# Reading an antibody interface on sugar phosphatase YfbT

The starting design is an antibody Fv that sits against the sugar phosphatase YfbT from Actinomycetes, mostly through its light chain. Every structure and every verdict on binding here comes from computation, not experiment.

Target sequence: MKISAVLFDVDGVLLDSAGAHRRVWDAWSAARGLDPEKVWELTFGRRPEDTVRDVAAHLDPATERKTLDRLLAEEMGSIQPIEGAADLLNSLSGAPWAIVTSGARDFVEARFAATGLPLPAVRVYASDVRHAKPAPDCFTLAASRLGVPASECLVVEDAPAGIQAAVAAGCIAVGLTTTHTEDALAQARVCVASLADVRSLLTAYGVGAGGS

Starting design: VH: DVQLQESGPSLVKPSQTLSLTCSVTGDSITSRYWSWIRKFPGNRLEYMGFVSYDGSTFYNPSLKSRISITRDTSKNQYYLDLNSVTTEDTATYYCANLRRDYWGQGTLVTVSA VL: DIVLTQSPATLSVTPGNSVSLSCRASQSIIFRLHWYQQKSHESPRLLIKYVPLLASGIPSRFSGSGSGTDFTLSINSVETEDFGMYFCQQSEQEPHTFGGGTKLEIK

Folding the sequences together gives this model.
Amino acid sequence: MKISAVLFDVDGVLLDSAGAHRRVWDAWSAARGLDPEKVWELTFGRRPEDTVRDVAAHLDPATERKTLDRLLAEEMGSIQPIEGAADLLNSLSGAPWAIVTSGARDFVEARFAATGLPLPAVRVYASDVRHAKPAPDCFTLAASRLGVPASECLVVEDAPAGIQAAVAAGCIAVGLTTTHTEDALAQARVCVASLADVRSLLTAYGVGAGGS
Amino acid sequence: DVQLQESGPSLVKPSQTLSLTCSVTGDSITSRYWSWIRKFPGNRLEYMGFVSYDGSTFYNPSLKSRISITRDTSKNQYYLDLNSVTTEDTATYYCANLRRDYWGQGTLVTVSA
Amino acid sequence: DIVLTQSPATLSVTPGNSVSLSCRASQSIIFRLHWYQQKSHESPRLLIKYVPLLASGIPSRFSGSGSGTDFTLSINSVETEDFGMYFCQQSEQEPHTFGGGTKLEIK
């Protein structure tokens, strides 16, 4: 068994964005008379339009996605990198890697630029797939774009739906316990508490060893 | 703090059933993988099996016809029954949850006439 | 079943010196190889969870290395509290199995 590439979720993995997302969803929910706690439970690892379909079937998901994106843009300055994200991504050097996110392209790219996180050539956004997590589509597409078998891709995820998607894609799933407990991420091959631990796992399998 | 405590007989006669209880305090046994592990004389460790949150079980194939692991969630306890014991079943028995690194103190069970 | 073969069976060491304990697996293991310490009259204590990751609260003089089938526990500058039994354990496949152990004793 070898690891030839790394696929990173963004929110809760590379960007510490849970607080900002919660405030956005709470504001959106309040304006629509929805229970914010119930709505929040349905957001983890999912595209905003899929959450809208589940909680407010009478609303147009595309229109509501635009509103949610605008609200999130107002939170841009509050979102910082997860501890160790820059160090980990810079340590990958020539190793193939990608981001795989349910987030909006423009927002994610602006946040990476503002924080100085390196942006990989291969990126899979919410709009690139028909079926969101827990379906495997996003990770399968990322592996295909990297030219690497899914079975040789290590996925770093913080949410149950993302872990399920990675497993369904045949990837090696690593759970990061930034937003969910290890029990919630039980389908992962291993759960770790930090990106420093992810770096240690990758180093043990020679990923990033060819840099500089 | 989480504590696991084994209880049961320290001496069992051959051909009888060895029955042990693990009492868990500080956490609920409705989480995953509540196990029994034994250490033989000579320091060999054997993973015997588990019961999980939904009542599902796994038993080591070396023991499968003799072992039963059950639970009582209202008492926060789980149990080992090992049937038809021989002197080769003499060991220190631990209840454990390896995912959370919980171990009981261990109880020595001697199988002797 | 995955067989874990530990060597040596016994290691005698003077405190302050460093040692390495070997665990060889009969099949390849991805991350799910662990190390335990067991002192006399105590329960096993997790040292390494998912080689090479050090478990919480374990001193940095302990380290785990290796991948595939060959794994090593290293103790840099052995202290008197380190003497006891050491076991590797795999959770790659059921049944989970332990190595036969290495006894670390004072020289």
């Amino acid at each position: 068994m070898k690891i030839s590439a790394v696929l990173f979720d963004v929110d809760g993995v590379l960007l510490d964005s849970a607080g900002a997302h919660r405030r956005v969803w709470d504001a959106w929910s309040a304006a629509r008379g929805l229970d914010p706690e119930k709505v929040w439970e349905l957001t983890f690892g999912r595209r905003p339009e899929d959450t809208v379909r589940d909680v407010a079937a009478h609303l147009d998901p595309a229109t509501e996605r635009k509103t949610l994106d605008r609200l999130l843009a107002e939170e841009m300055g509050s979102i910082q990198p997860i501890e160790g994200a820059a160090d980990l991504l810079n340590s990958l050097s020539g190793a193939p890697w990608a981001i795989v996110t349910s987030g909006a392209r423009d927002f994610v790219e602006a946040r990476f630029a503002a924080t100085g996180l390196p942006l990989p050539a291969v990126r899979v956004y919410a709009s690139d797939v028909r079926h969101a997590k827990p379906a495997p589509d996003c990770f399968t597409l990322a592996a295909s774009r990297l030219g690497v078998p899914a079975s040789e891709c290590l996925v770093v995820e913080d949410a149950p739906a993302g872990i399920q998607a990675a497993v369904a894609a045949g990837c090696i799933a690593v759970g990061l316990t930034t937003t969910h407990t290890e029990d919630a991420l039980a389908q992962a091959r291993v759960c770790v508490a930090s990106l420093a631990d992810v770096r240690s796992l990758l180093t043990a399998y020679g990923v990033g060893a060819g840099g500089s | 703090d989480v504590q696991l405590q084994e209880s049961g007989p320290s001496l069992v006669k051959p051909s009888q059933t060895l029955s042990l209880t693990c009492s868990v305090t500080g956490d609920s046994i409705t989480s995953r993988y509540w196990s029994w592990i034994r250490k033989f004389p000579g320091n060999r460790l054997e993973y015997m099996g588990f019961v999980s949150y939904d009542g599902s079980t796994f038993y080591n194939p070396s023991l499968k016809s003799r072992i039963s692991i059950t639970r009582d969630t209202s008492k926060n306890q789980y149990y080992l029954d090992l049937n038809s014991v021989t002197t080769e079943d003499t060991a220190t028995y631990y209840c454990a949850n390896l995912r959370r690194d919980y171990w009981g103190q261990g109880t020595l069970v001697t199988v002797s006439a | 079943d995955i067989v874990l073969t530990q060597s040596p069976a016994t290691l005698s060491v003077t405190p302050g010196n460093s040692v390495s304990l070997s665990c060889r697996a009969s099949q390849s293991i991805i991350f799910r190889l662990h190390w335990y310490q067991q002192k006399s009259h105590e329960s096993p204590r997790l040292l390494i969870k998912y080689v090479p990751l050090l478990a919480s609260g374990i001193p940095s003089r302990f380290s785990g290395s290796g991948s595939g089938t060959d794994f090593t526990l290293s103790i840099n500058s052995v202290e008197t509290e380190d003497f006891g039994m050491y076991f590797c354990q795999q959770s790659e496949q059921e049944p989970h199995t332990f190595g036969g152990g290495t006894k670390l004793e004072i020289k």

Numbering is sequential along each chain. Binder residues are marked VH or VL, and unmarked residues belong to the target.

VL Phe31 lies in a largely hydrophobic patch that includes Val190, Leu201 and Tyr205. Nearby, VL Tyr50 rests on the strand residue Val190, while VL Pro52 and VL Leu53 cover the helical stretch from Asp197 to Ala204. VL Ile30, VL Arg32 and VL Glu92 surround the loop residue Arg189. VL Lys49 forms a salt bridge with Glu182, and VH Arg100 forms one with Asp183.

Each round mutates the baseline, the best design so far, and is compared with it.

## Around Glu182 and Arg189

What happens with VL I29R+K49E+Y50I? The variant ranks far worse, and the starting design remains the baseline. In that design, VL Ile29 makes a backbone hydrogen bond to Tyr205, VL Lys49 pairs with Glu182, and VL Tyr50 contacts Val190. The variant has no reliable pose. An acid facing Glu182 could be repelled, but any of the mutations may be responsible.

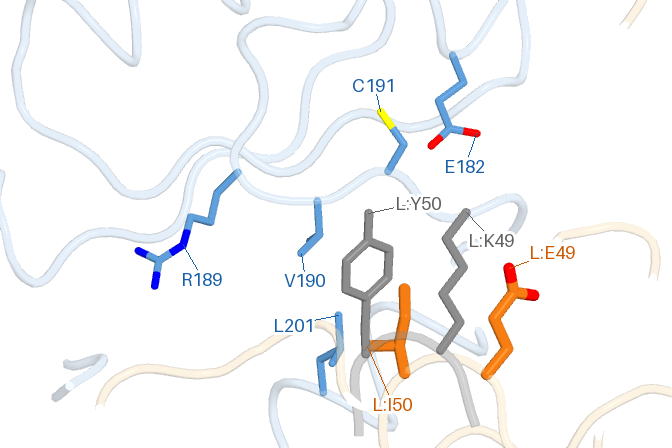
VL Y50I and K49E near Glu182, Arg189 and Val190, with old side chains gray, new ones orange and target residues blue. These views use one predicted model apiece and draw its polar contacts as dashes; some don't hold up in repeat predictions, and the text doesn't count them.

How does VH Y53F + VL E92D compare? It ranks better and becomes the baseline. VH position 53, in CDR-H2, has no stable target contact with either ring. VL Asp92, in CDR-L3, keeps the salt bridge to Arg189 with a shorter side chain, while the bridge from VL Lys49 to Glu182 disappears. These contacts do not explain the gain.

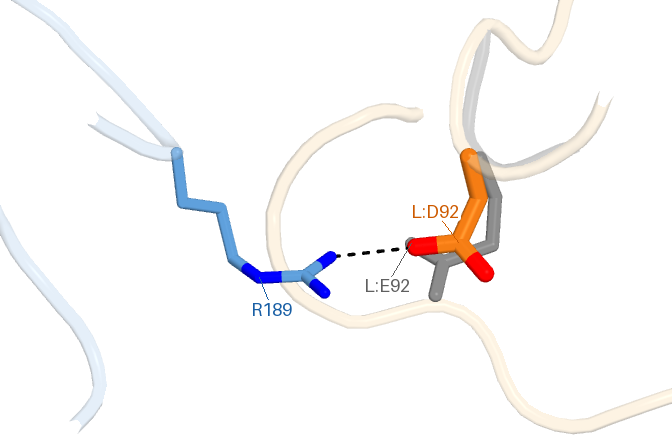
VL E92D beside Arg189.

## The hydrophobic patch and its rim

Where does VH S31R + VL I30M+L53Y land? It ranks far worse and is set aside. In the baseline, VH Ser31 grazes Asp183, VL Ile30 lies against Met1 and Arg189, and VL Leu53 covers Asp197 and Leu201. No dependable placement emerges for the variant. Tyrosine may be too bulky against the helix, though that inference cannot be separated from the other mutations.

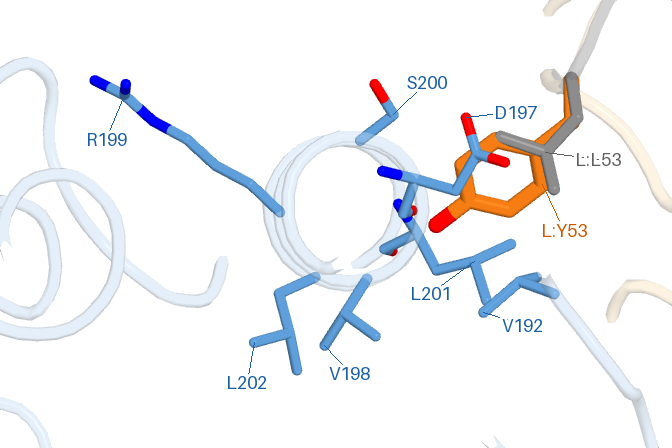
VL L53Y, overlaid on the earlier design's pose, near Asp197, Ser200 and Leu201.

What about VL I30Q+F31N in CDR-L1? This pair ranks far worse, so the baseline holds. VL Ile30 contacts Met1 and Arg189, and VL Phe31 nestles among Ile3, Leu154, Val190, Leu201 and Tyr205. With amides at both positions, the pose is uncertain. Polar groups are costly to bury without hydrogen-bond partners, which may explain the drop.

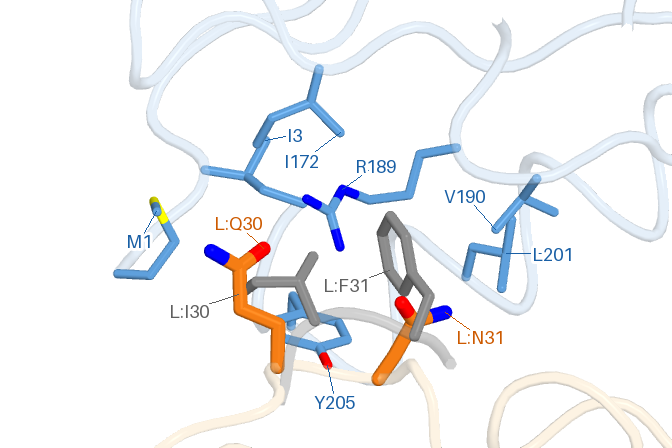
VL F31N and I30Q, overlaid on the earlier design's pose, near Met1, Arg189, Val190, Leu201 and Tyr205.

How does VL Y50E+L53S fare in CDR-L2? It also ranks far worse and is dropped. The mutations remove the ring that rests on Val190 and the leucine that meets Asp197 and Leu201, and the variant cannot be placed with confidence. A charged glutamate and a small serine probably make poor cover for the nonpolar Val190 and Leu201.

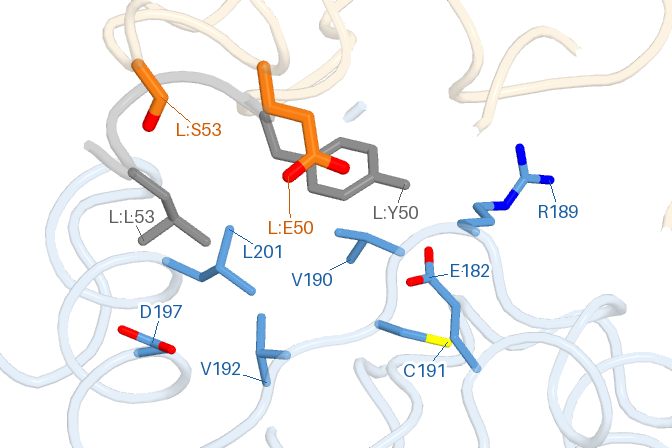
VL Y50E and L53S near Val190, Asp197 and Leu201.

What follows from VL R32F+V51P? The design ranks far worse, leaving the baseline unchanged. VL Arg32 hydrogen-bonds to the backbone of Ala188 and Arg189, despite lying close to the positive charge of Arg189. VL Val51 only brushes Leu201. The variant yields no trustworthy pose. Phenylalanine cannot make those side-chain hydrogen bonds, and proline may distort CDR-L2, so either could contribute.

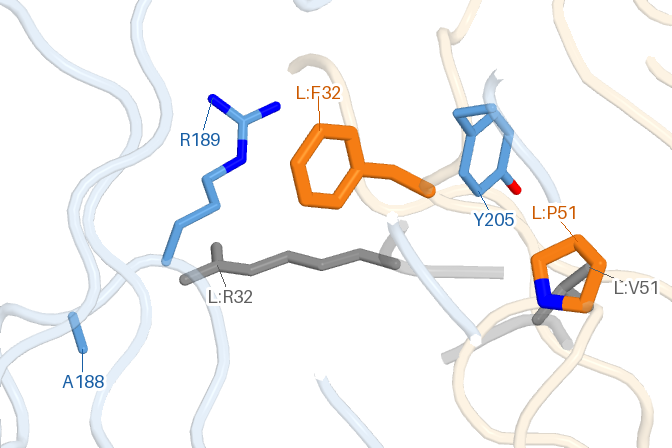
VL R32F and V51P with Ala188, Arg189 and Tyr205.

## Asp183 and the light-chain contacts

What does VH R32G + VL P52V do? It ranks better, and both mutations carry forward. VH Arg32, in CDR-H1, had rested on Ala186, whereas the glycine makes a backbone hydrogen bond to Asp183. VH Ser31 also gains a hydrogen bond to Asp183 and VH Phe53 settles against it, although a salt bridge from VH Arg99 to Glu182 is lost. VL Val52 contacts Leu201 and Ala204, as the proline did. Removing a long side chain plausibly lets VH approach Asp183, but the valine may share the credit.

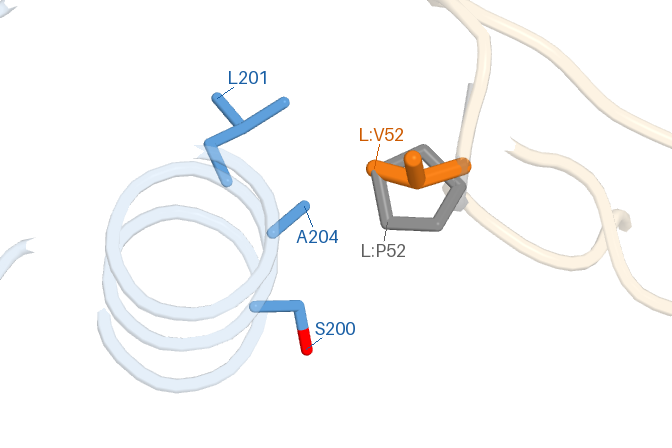
VL P52V beside Ser200, Leu201 and Ala204.

What is the effect of VH G32L+R100K + VL D92L? The combination ranks far worse and is discarded. VH Leu32 only skims Asp183 and Ala186, and the bond made by the glycine backbone vanishes, along with the contacts of VH Ser31 and VH Phe53 with Asp183. VH Lys100 does not keep the arginine's salt bridge, which in this baseline goes to Glu182. VL Leu92 has no charge to pair with Arg189. With losses on both chains, the cause is unresolved.

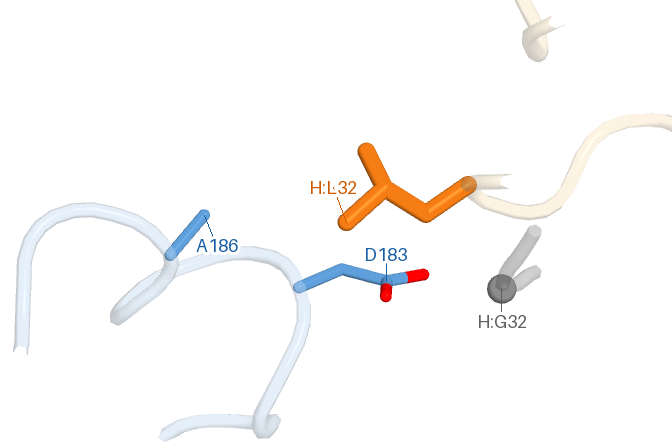
VH G32L beside Asp183 and Ala186.

Does VL I29F+D92E change the ranking? It ranks about the same, and the baseline stays. VL position 29 has no lasting target contact before or after, and VL Glu92 preserves the salt bridge to Arg189. VL Ile30 gains a backbone hydrogen bond to Arg189 and contact with Tyr205, without a net benefit. Either acid appears to serve at VL position 92.

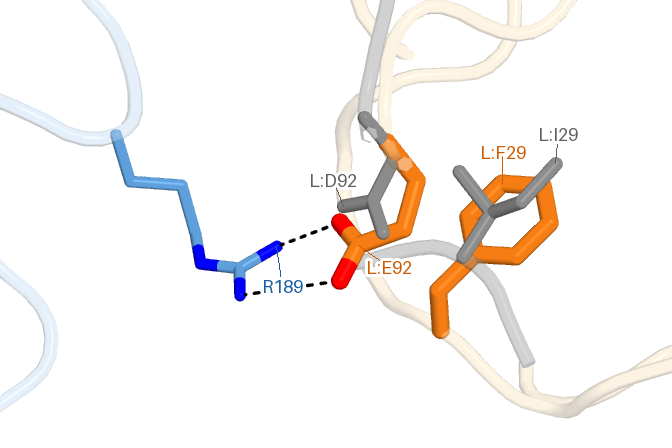
VL D92E and I29F, with Arg189 drawn.

How does VH F53H+R100K + VL F31L turn out? It ranks better and takes over as the baseline. VH His53 lies against Asp183 as the phenylalanine did, and VH Lys100 gives up the bridge to Glu182. VL Leu31 retains Met1, Arg189, Val190 and Tyr205 but no longer reaches Ile3, Leu154, Ile172 or Leu201. VL Val52 gains Tyr205 and VL Leu53 gains Ser200, while VL Ile30 leaves Met1 and VL Ser67 leaves Tyr205.

The smaller leucine may let CDR-L2 settle against the helix, though no mutation is isolated. VH R100K has now appeared in both a better and a far worse variant, so it is unlikely to explain the earlier drop alone.

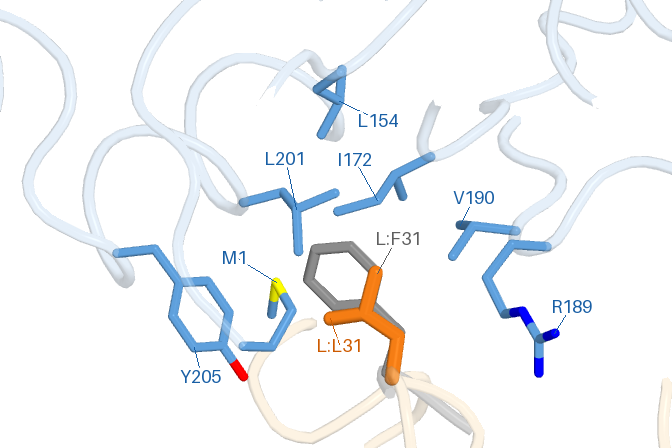
VL F31L amid Met1, Arg189, Val190, Leu201 and Tyr205.

## The Asp197 helix and the Ala188 to Cys191 backbone

What comes of VH R99H + VL L53D? It ranks far worse and is not kept. VH Arg99, in CDR-H3, has only glancing contact with Glu182 and Ala186, while VL Leu53 lies across Asp197, Ser200 and Leu201. The variant's position is unresolved. Aspartate would remove nonpolar cover and bring a negative charge near Asp197. Together with the tyrosine and serine variants, this suggests a preference for a medium-sized aliphatic side chain.

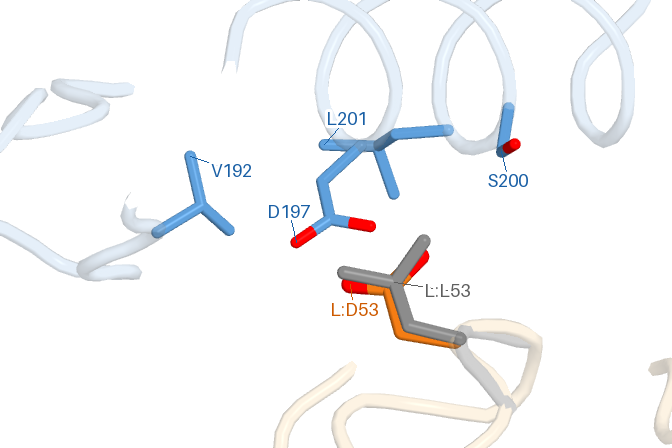
VL L53D, overlaid on the earlier design's pose, near Asp197, Ser200 and Leu201.

And VL R32D+Y50L? The result ranks far worse, and the baseline stands. VL Arg32 bonds to the backbone of Ala188 and Arg189, and VL Tyr50 now bonds to the backbone of Cys191 as well as touching Val190. The variant finds no convincing pose. Aspartate might seem a natural partner for Arg189, but neither new side chain can donate a hydrogen bond to a backbone carbonyl, which may matter more.

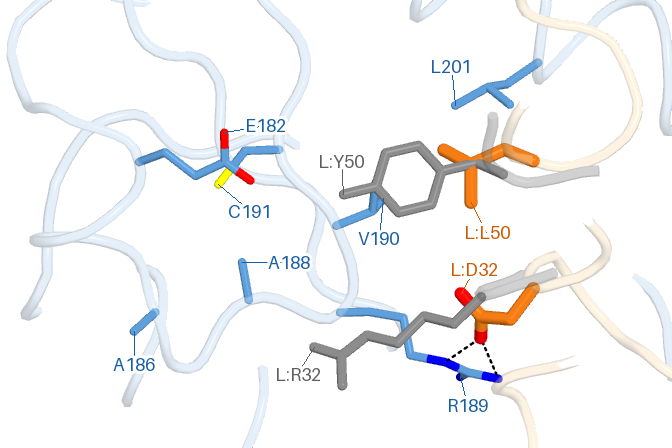
VL Y50L and R32D near Ala188, Arg189, Val190 and Cys191.

Where does VL Y50L+D92N fall? It ranks far worse and goes no further. VL Leu50 still touches Val190 but loses the bond to Cys191, and the neutral VL Asn92 loses the salt bridge to Arg189. VH Ser31 releases Asp183 and VL Leu31 leaves Arg189. A new bridge from VH Arg99 to Asp183 does not compensate, nor does relief of the like-charge pairing between VL Arg32 and Arg189. The lost hydroxyl and the lost charge are both plausible causes.

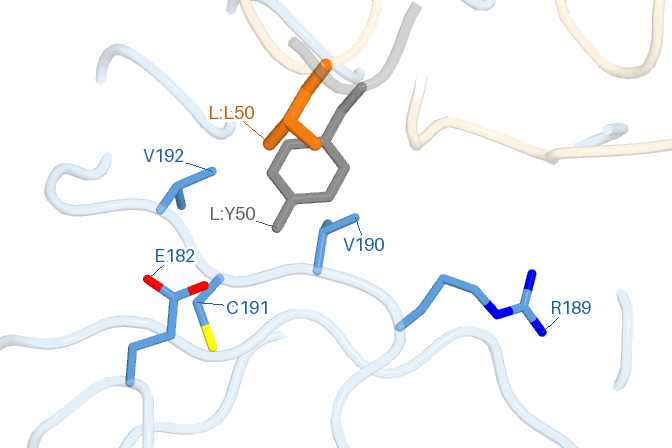
VL Y50L near Arg189, Val190 and Cys191.

What does VH Y33V + VL R32L bring? It ranks far worse, so the baseline is retained. VH Val33 loses the tyrosine's faint contact with Asp183 and Ala186. VL Leu32 lies against Arg189 and Val190 but lacks the arginine's hydrogen bonds. VL Tyr50 loses its bond to Cys191, and VL Leu31 leaves Met1 and Arg189. New backbone bonds, from VL Ile30 to Arg189 and from VL Leu31 to Tyr205, do not rescue the design. As with phenylalanine and aspartate at VL position 32, the missing hydrogen-bond donor is a likely factor.

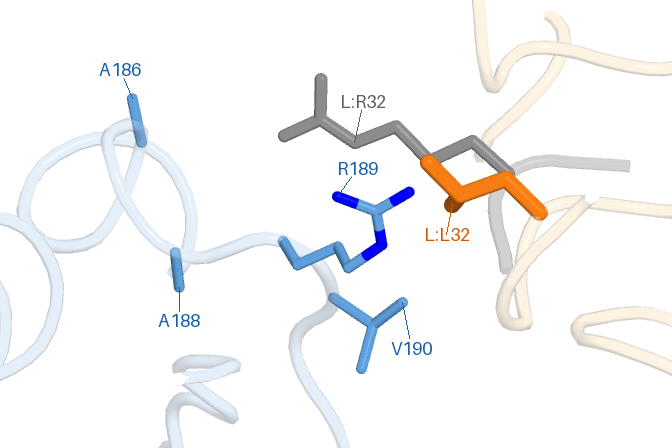
VL R32L near Ala188, Arg189 and Val190.

## What this target wants

The best design carries VH R32G+Y53H+R100K + VL F31L+P52V+E92D. It ranks far better than the start, and its interface is predicted with confidence.

Final design: VH: DVQLQESGPSLVKPSQTLSLTCSVTGDSITSGYWSWIRKFPGNRLEYMGFVSHDGSTFYNPSLKSRISITRDTSKNQYYLDLNSVTTEDTATYYCANLRKDYWGQGTLVTVSA VL: DIVLTQSPATLSVTPGNSVSLSCRASQSIILRLHWYQQKSHESPRLLIKYVVLLASGIPSRFSGSGSGTDFTLSINSVETEDFGMYFCQQSDQEPHTFGGGTKLEIK

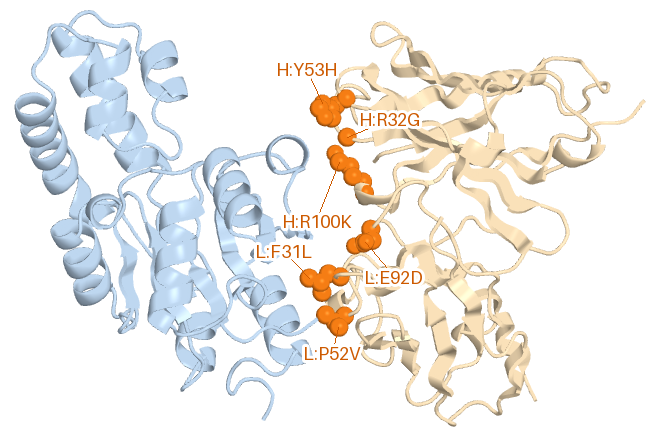
The whole final complex, with the target pale blue, the binder pale orange and side chains that differ from the start as orange spheres.

Every round changes several residues, so preferences at single positions are inferences. The predictions favor nonpolar cover over Val190, Leu201 and Tyr205, supplied by leucine at VL position 31, valine at VL position 52 and leucine at VL position 53. They favor VL Arg32 and VL Tyr50 as hydrogen-bond donors to the target backbone from Ala188 to Cys191. Arg189 is best met by an acid at VL position 92, with VL Ile30 alongside. At Asp183, they favor a close approach by VH Ser31 and VH Gly32, with a ring at VH position 53.

The predictions disfavor small polar or acidic side chains on the hydrophobic patch, tyrosine at VL position 53, a neutral residue at VL position 92, and replacement of VL Arg32 or VL Tyr50. Bulk at VH position 32 also looks unhelpful. Salt bridges to Glu182 appear dispensable, since each improvement comes with the loss of one.